The target is a TnsA endonuclease N-terminal domain-containing protein from Pseudomonadota.

Target sequence: MRARRFRTQQDIERYVAQGYGHGVGAGYKPWLRVQDVPSRGRSRKVHGLKTGRIHHVLSDLEYRYLAALEFSERVVDIREQFPLLPVASVQDIARRRGIRYPLYAGTTVPFVMTTDFVVTVKSDDGSVREFARTVNLMIWWFTGRAWARGAGFTRLNRSRALISSAC

Starting minibinder sequence: EDDDFENFPPDYSSEVNGEDVKRELYMNGYTAVFTDKNVYVYDDKTGELIETFDDPKNLPAAIVFIYFLSQ

Predicted structure:
């Protein structure tokens, strides 16, 4: 199985038009699917009892986190492989932070980053809140730049620049 | 005006800077508050306003900003 690649901006636009990264509950389509990644050994399709759909998790950590979410009474929706779109907004934030934004290999197409989960939780008073979780950085490791050094970069910069210079 | 969650009233102040609160996103010790006009990002530990975005429907921007704060 070969990893999905976007060679042009129009390829991304077609993917969005097909509904990837859009919807909620049973209608949500994750941006990254098991068939779109190069390794099957750590990626799984899991039937989601809360959502009534097949979830695409790309690591053992994501699988265990998904299992924990399924046991939580307060979790009412789980959107895995959630894309950070429009890419122009993400690129602007990266530029302001002095971070070189990654491209798909061999192209000029900006990489579509994902967060591992956006989780919807119902509070005791019935209000609905959202949580974003990143349990691994596998996609960012493929770019080989500041993104791959995220954890070390955070420790190095936490006191001097991360909060203030992001503005 | 916007009642996408007709049975889920917000569990937070109904206003920030005179703007109606529509959603909250929690990530890595930060809270992004989405109004009809802006997104306000707060540090949960200090209560300080860290950043304001003038694109009130841009959930990805809030996620990315918070991600870079916490890395």
């Amino acid at each position: 199985m070969r990893a999905r690649r976007f060679r042009t901006q129009q390829d991304i636009e077609r993917y969005v038009a097909q509904g990837y990264g859009h919807g909620v509950g049973a209608g949500y389509k994750p941006w990254l699917r098991v068939q779109d990644v190069p390794s099957r050994g750590r990626s799984r399709k899991v039937h989601g009892l809360k959502t009534g759909r097949i979830h695409h998790v790309l690591s053992d950590l994501e699988y265990r986190y998904l299992a924990a979410l399924e046991f939580s009474e307060r979790v009412v929706d789980i959107r895995e492989q959630f894309p950070l779109l429009p890419v122009a907004s993400v690129q602007d934030i990266a530029r302001r932070r002095g971070i070189r934004y990654p491209l798909y290999a061999g192209t000029t197409v900006p990489f579509v980053m994902t967060t591992d989960f956006v989780v919807t939780v119902k509070s005791d008073d019935g209000s609905v809140r959202e949580f974003a979780r990143t349990v691994n950085l596998m996609i960012w490791w493929f770019t080989g730049r500041a993104w791959a050094r995220g954890a070390g970069f955070t420790r190095l910069n936490r006191s001097r620049a991360l909060i203030s210079s992001a503005c | 005006e916007d009642d996408d969650f007709e049975n889920f009233p917000p569990d937070y102040s109904s206003e920030v800077n005179g703007e109606d609160v529509k959603r909250e996103l929690y990530m890595n010790g930060y809270t992004a508050v989405f109004t009809d006009k802006n997104v306000y990002v707060y540090d949960d530990k200090t209560g300080e306003l860290i950043e304001t975005f003038d694109d009130p429907k841009n959930l990805p921007a809030a996620i990315v900003f918070i991600y870079f704060l916490s890395q």

All structures and effects on binding described here are computed predictions, not measurements.

In the starting binder's first strand, Tyr26 hydrogen-bonds to target Arg129, rests against Arg129 and Phe131, and pairs its backbone with Glu130 and Ala132. Binder Met27 touches target Ala132. How would Y26E/M27F change engagement with the target?

Prediction: Engagement stays about the same, so the starting design remains the running best. Glu26 keeps the backbone pairing and Phe131 contact, trading Arg129 for a salt bridge to target Arg133, while Phe27 still touches Ala132. Gains and losses may cancel.

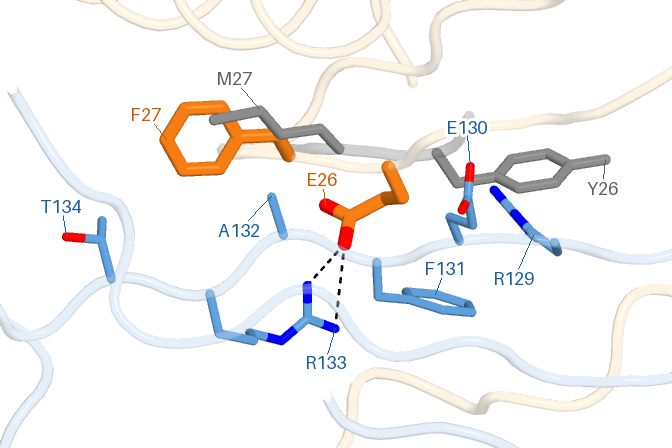
Y26E/M27F beside target Arg129 to Thr134, with old side chains gray, new ones orange and target residues blue. The close-ups each come from a single predicted structure, whose polar contacts are dashed; the text follows the consensus of the predictions, so the two can differ.

Pro60, in the binder's helix, lies against target Leu84 and Leu85. Does binding go down after P60S?

Prediction: No, it rises greatly, and this design becomes the running best. The binder shifts, and Ser60 keeps both leucine contacts while adding a hydrogen bond to the backbone of Leu85. A small side chain that satisfies an exposed backbone group probably suits this loop.

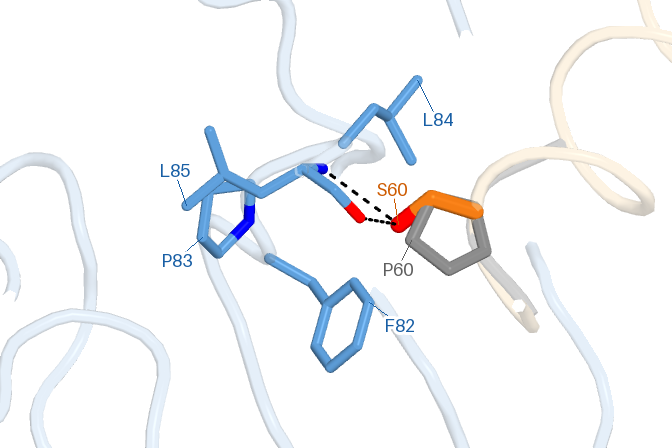
P60S beside target Phe82, Pro83, Leu84 and Leu85.

The binder's loop residue Pro10 only grazes target Arg129, and its helical Ser70 only grazes target Ala161. Does binding get worse or better with P10V/S70T?

Prediction: Better, most likely, and both mutations are kept. The binder repositions, but neither new residue touches the target steadily, so the contacts do not explain the gain.

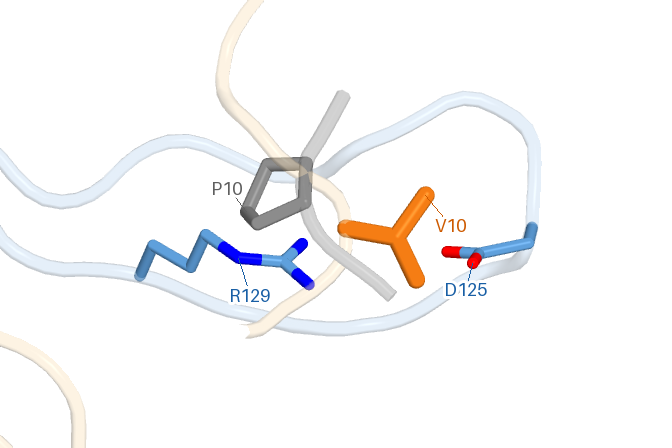
P10V with target Asp125 and Arg129.

Val64, in the binder's helix, meets target Leu84, Val90 and Ile93. Does the V64A design bind more tightly than the running best?

Prediction: Yes, and it takes over. Ala64 touches only Val90, but its neighbours gain contacts: binder Ser60 bonds to the backbone of target Pro83, binder Ile63 reaches target Phe82, and binder Phe68 reaches target Val90. Less bulk may let the whole helix settle more snugly.

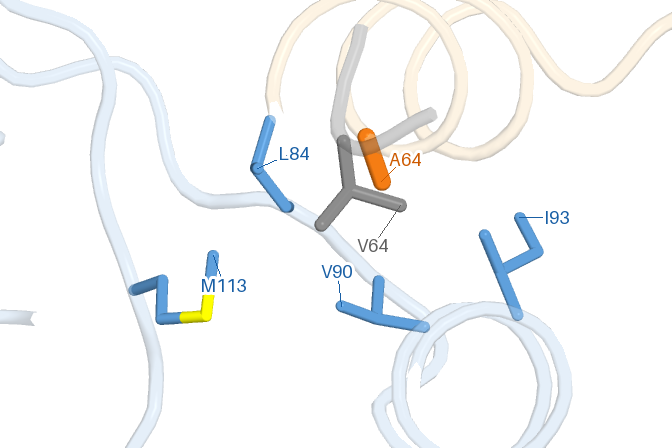
V64A with target Leu84, Val90, Ile93 and Met113.

The binder's loop residue Phe8 rests on target Ser123, Arg129 and Phe131, while its Asp11 has no steady partner at this stage. Is F8E/D11A likely to strengthen binding?

Prediction: No, it is probably neutral, and is not kept. Glu8 still touches Phe131 and forms a salt bridge with target Arg133, perhaps offsetting the loss of the ring. Ala11 makes no steady contact.

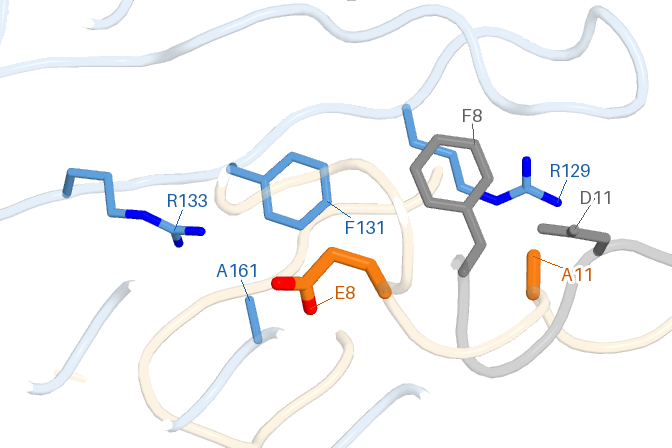
F8E/D11A with target Arg129, Phe131, Arg133 and Ala161, the old binder overlaid on the new pose.

In the binder's helix, Leu59 touches target Phe82, and Tyr67 currently has no steady contact. If only designs that improve binding are worth making, does L59I/Y67Q qualify?

Prediction: It does not; binding is flat, and the running best stands. Ile59 preserves the Phe82 contact, while Gln67 hydrogen-bonds to target Thr115 and touches Thr134. A new hydrogen bond may bring little when it merely replaces one to water.

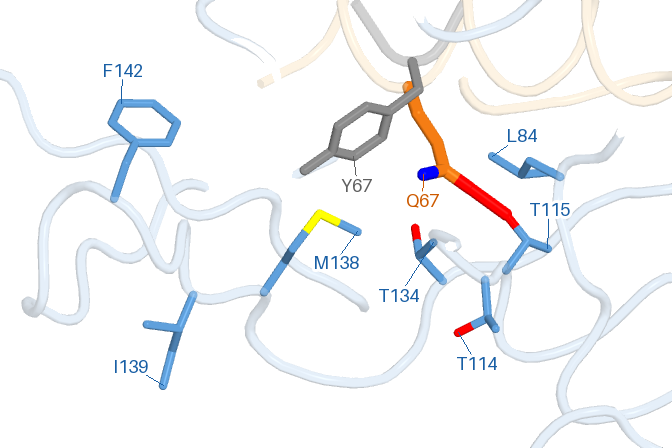
Y67Q with nearby target residues, including Leu84, Thr115 and Thr134.

Binder Ser60 now bonds to the backbone of target Pro83 and Leu85 and lies against Leu84 and Leu85. What would S60I do to engagement?

Prediction: It weakens engagement greatly, so serine stays. Ile60 touches target Phe82 and both leucines but loses both hydrogen bonds, and binder Asn58 and Leu59 lose contacts as the binder moves. Despite its hydrophobic side chains, this loop seems to favor a small partner that can bond to its backbone.

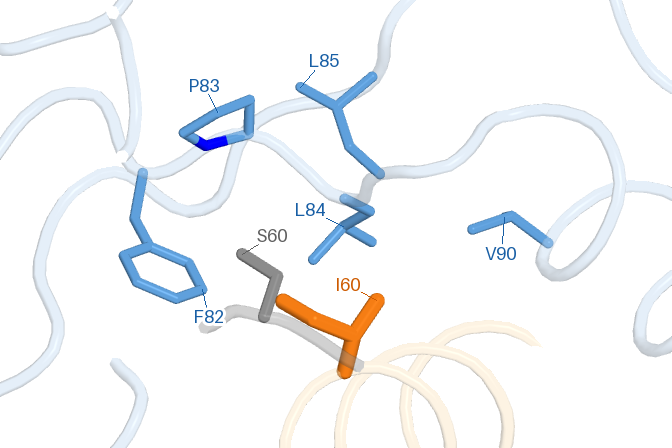
S60I with target Phe82 to Leu85 and Val90.

Binder Val10 has no steady contact, while binder Tyr26 touches target Arg129 and Phe131, hydrogen-bonds to Arg129 and pairs with the target strand. Does V10W/Y26A lower binding?

Prediction: No, it stays level, and neither mutation is kept. Trp10 reaches target Ser123. Ala26 loses Arg129 but retains Phe131 and the backbone bonds to Glu130 and Ala132, suggesting that strand pairing matters more here than the tyrosine ring.

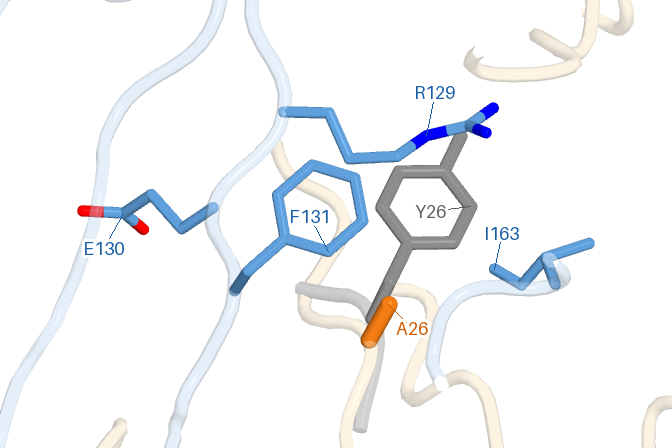
Y26A with target Arg129, Glu130, Phe131 and Ile163.

The binder's strand residue Glu24 forms a salt bridge with target Arg129 and backbone bonds with Glu130, while its helical Ala61 hardly reaches target Ile93. Is binding better or worse with E24Q/A61L?

Prediction: Most likely better, and this becomes the running best. Gln24 gives up the salt bridge but extends the backbone pairing to target Val128, and Leu61 lies against target Ser89 and Ile93. Either the longer pairing or the added hydrophobic cover could be responsible.

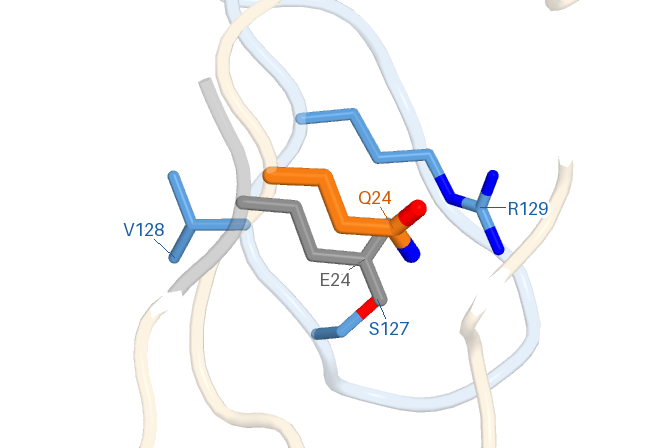
E24Q with target Ser127, Val128 and Arg129.

In the binder's opening loop, Asp3 hydrogen-bonds to target Tyr65 and forms a salt bridge with Arg133, and Glu6 forms one with target Arg74. Binder Ile63 sits among target Phe82, Leu84, Thr115 and Ala132. Does D3M/E6Q/I63F bind more tightly than the running best?

Prediction: No; binding is far weaker, and the design is dropped. Both salt bridges disappear, though Met3 lies along target Tyr65, Ala68 and Leu69, and Gln6 still touches Arg74. Phe63 exchanges Thr115 for target Val118. Lost charge pairing or crowding by the ring could be the cause.

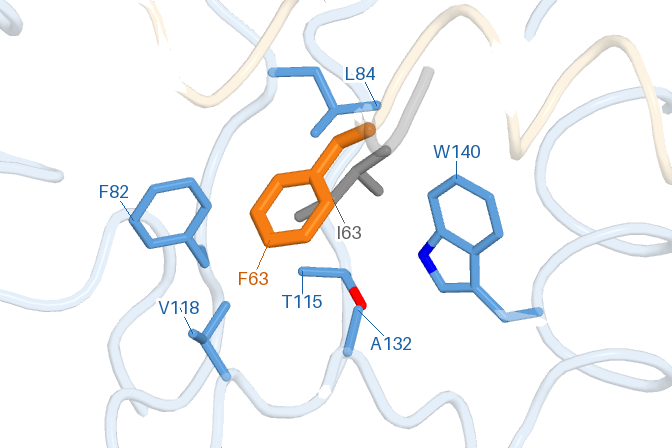
I63F with target Phe82, Leu84, Thr115, Val118, Ala132 and Trp140.

Binder Glu6 rests against target Arg74 and pairs with its charge. Is E6Q alone likely to strengthen binding?

Prediction: No, it is probably neutral, so glutamate stays. Gln6 only brushes Arg74, and binder Asp4 replaces Asp3 as the partner of target Arg133. The Arg74 salt bridge appears dispensable, which points to D3M, I63F or the combination for the previous drop.

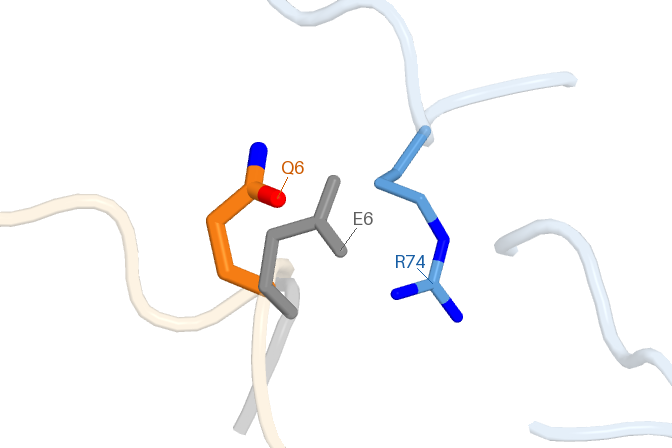
E6Q beside target Arg74.

Phe68, near the end of the binder's helix, nestles among target Val90, Ile93, Ala94, Ile99, Tyr101 and Met113. Does F68R qualify as an improvement?

Prediction: It does not; binding goes down, and phenylalanine stays. Arg68 keeps only Ile93 and Ile99. A flexible, charged side chain probably fills this largely hydrophobic pocket less well than a ring.

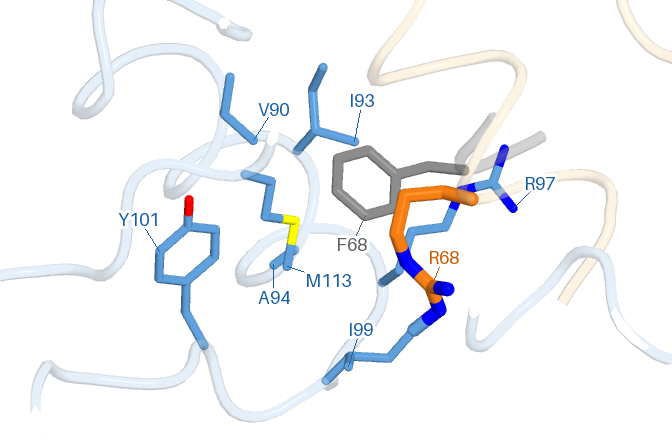
F68R with nearby target residues, including Val90, Ile93, Ile99, Tyr101 and Met113.

Ile50, in the binder's fourth strand, has no steady contact, and binder Leu59 touches target Phe82. How would I50L/L59M affect engagement?

Prediction: Engagement is about unchanged, as is the running best. Leu50 also lacks a steady partner, while Met59 keeps Phe82 and adds target Val118. Position 59 seems to accept leucine, isoleucine or methionine, each covering Phe82.

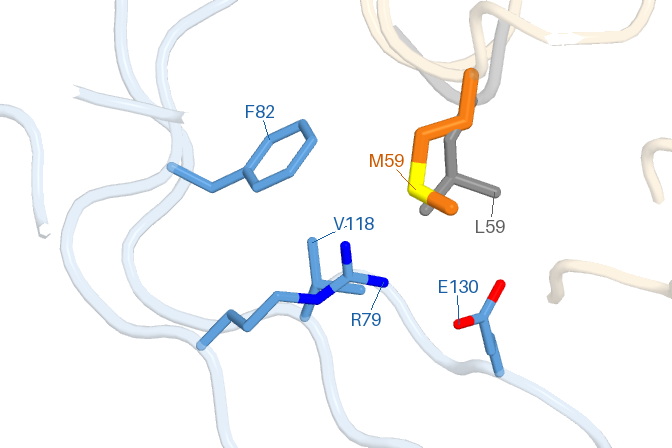
L59M with target Arg79, Phe82, Val118 and Glu130.

The binder's loop residue Phe5 sits among target Leu69, Val75, Val119, Val121 and Phe131, and its strand residue Leu25 lies on target Glu130 and Phe131. Does binding fall after F5W/L25Y?

Prediction: Yes, steeply, and the design is discarded. Trp5 leaves the pocket and only skims target Ser72, Arg74 and Ala161, while binder Asp3 and Glu6 lose contacts. Tyr25 keeps the old contacts and adds target Ala132. Tryptophan being too large is the likelier explanation, though the two mutations are not separated.

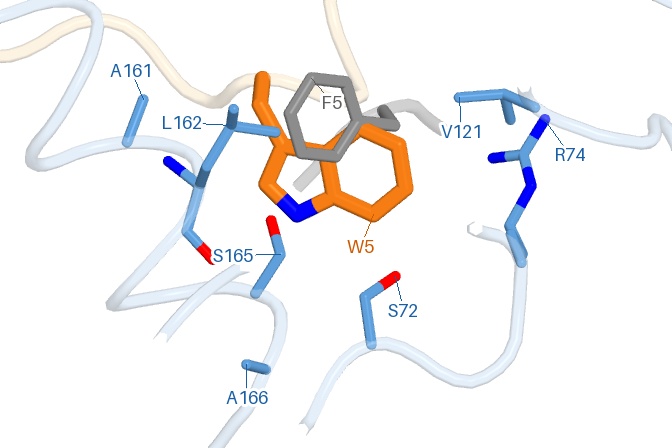
F5W with target residues including Ser72, Arg74, Val121 and Ala161, the old binder overlaid on the new pose.

Binder Asp3 bonds to target Tyr65 and Arg133, binder Ser14 has no steady contact, and binder Lys22, in the first strand, grazes target Val128. Does D3E/S14G/K22E make binding worse or better?

Prediction: Better, most likely, and all three are carried forward. Glu3 keeps the Arg133 salt bridge and rests on Tyr65, and Glu22 pairs its backbone with Val128. Gly14 has no steady partner, but binder Ser13 now hydrogen-bonds to target Asp125. Longer strand pairing or a more accommodating loop may help, though no single mutation can be credited.

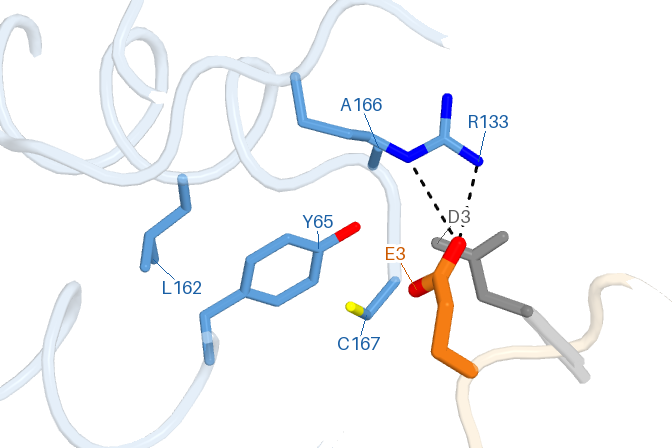
D3E with nearby target residues, including Tyr65 and Arg133.

Binder Glu3 engages target Tyr65 and Arg133, binder Tyr26 lies along target Arg129 to Ala132, and binder Leu69, in the helix, just brushes target Arg97. Does E3F/Y26D/L69N bind more tightly than the running best?

Prediction: No; binding is weaker, and none is kept. Phe3 covers target Tyr65, Ala68 and Leu69 but loses the salt bridge. Asp26 retains strand pairing and swaps Arg129 for Arg133, and Asn69 hydrogen-bonds to Arg97. Both designs with a hydrophobic residue at binder position 3 fare worse, hinting that an acid suits it, although each carries other mutations.

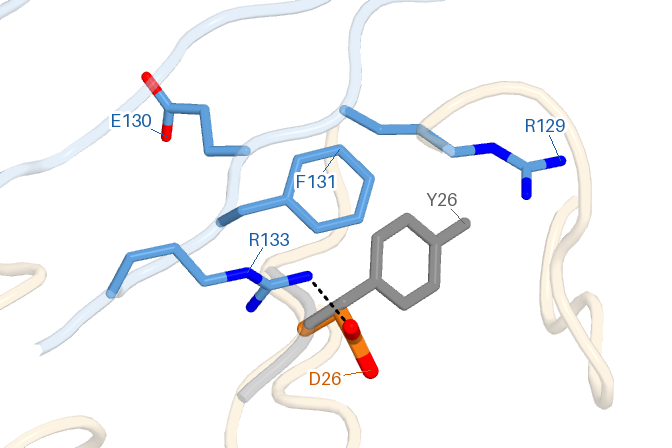
Y26D with target Arg129, Glu130, Phe131 and Arg133.

Binder Leu25 lies across target Glu130 and Phe131. Is L25A likely to strengthen binding?

Prediction: No, it probably weakens it, so leucine stays. Ala25 scarcely reaches Glu130, the binder shifts, and its Phe5 loses target Val119 and Val121. Leucine may both cover the target strand and help hold the binder in position.

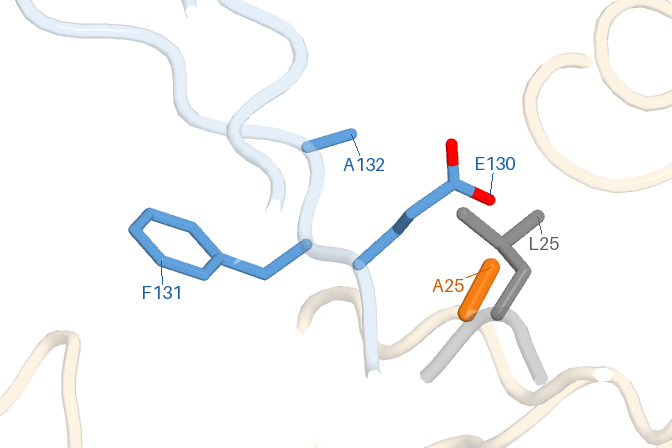
L25A with target Glu130, Phe131 and Ala132.

Along the binder's helix, Ser60 bonds to the backbone of target Pro83 and Leu85, Leu61 touches target Ser89 and Ile93, and Ala64 touches target Val90. Would S60M/L61A/A64I qualify as an improvement?

Prediction: It would not; binding drops sharply, and the running best stands. Met60 touches target Phe82, Pro83 and Leu85 without hydrogen bonds, Ala61 loses its contacts, and Ile64 meets target Leu84, Val90 and Ile93. The blame cannot be divided, but the result fits the earlier preference for serine at 60 and alanine at 64.

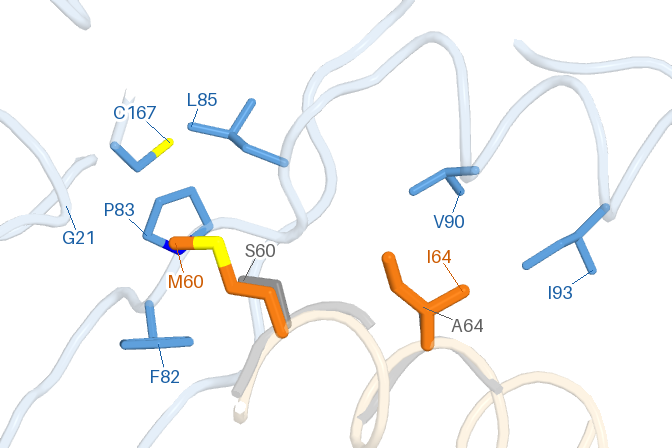
S60M/A64I with target residues including Phe82, Pro83, Leu85, Val90 and Ile93.

Glu1, at the binder's tip, grazes target Ala68, while binder Ile63 sits among target Phe82, Leu84, Thr115 and Ala132. How would E1F/I63Y change engagement?

Prediction: It weakens engagement greatly, and is not kept. Phe1 spreads over target Tyr65, Ala68, Leu69 and Ser72, while Tyr63 hydrogen-bonds to Thr115 but loses Phe82. Both designs with a ring at binder position 63 fare far worse, suggesting crowding, though neither isolates that mutation.

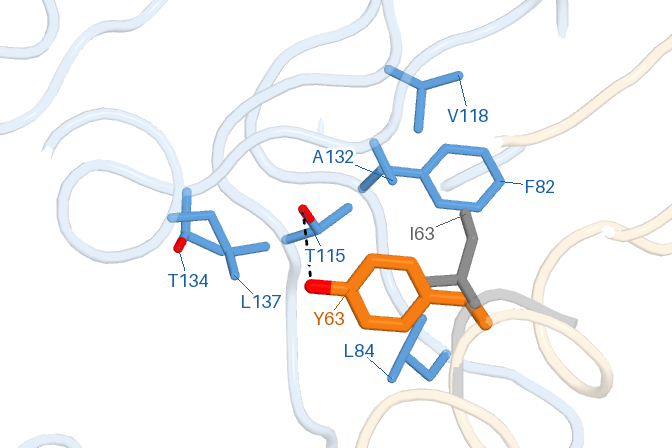
I63Y with target residues including Phe82, Leu84, Thr115 and Ala132.

The best design overall carries D3E/P10V/S14G/K22E/E24Q/P60S/A61L/V64A/S70T. It is predicted to bind far better than the start, with a confidently modelled interface.

Final sequence: EDEDFENFPVDYSGEVNGEDVERQLYMNGYTAVFTDKNVYVYDDKTGELIETFDDPKNLSLAIAFIYFLTQ

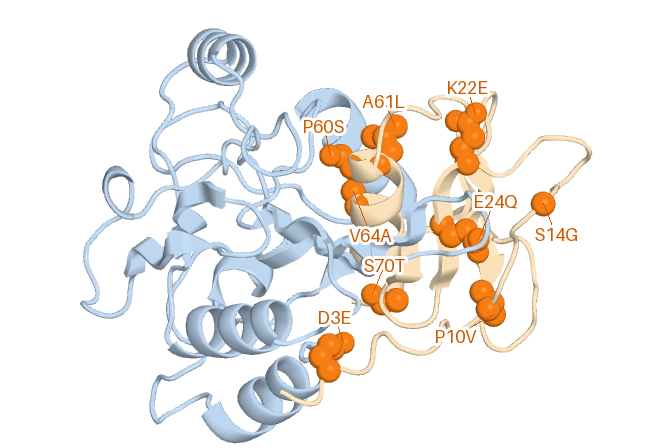
The final complex, with the target pale blue, the binder pale orange and side chains that differ from the start as orange spheres.

For this target, the predictions favor a binder that combines a strand, a helix and a loop. The strand, binder residues 22 to 26, pairs its backbone with target Val128, Glu130 and Ala132. Leucine serves better than alanine at position 25, while the side chain at 26 appears more forgiving.

On the binder's helix, the predictions favor serine at 60 to bond to the backbone of target Pro83 and Leu85, and a small alanine at 64 against target Val90. Around them, the best design has medium hydrophobic residues at 59, 61 and 63, and phenylalanine at 68 in the pocket lined by target Ile93, Ile99 and Tyr101. In the loop, phenylalanine at 5 fills the pocket by target Val119 and Val121, and an acid at 3 pairs with target Arg133.

The predictions argue against bulky hydrophobic residues at binder position 60, extra bulk at 64 and arginine at 68. Less certainly, because these came with other mutations, they argue against tryptophan at 5, rings at 63 and hydrophobic residues at 3.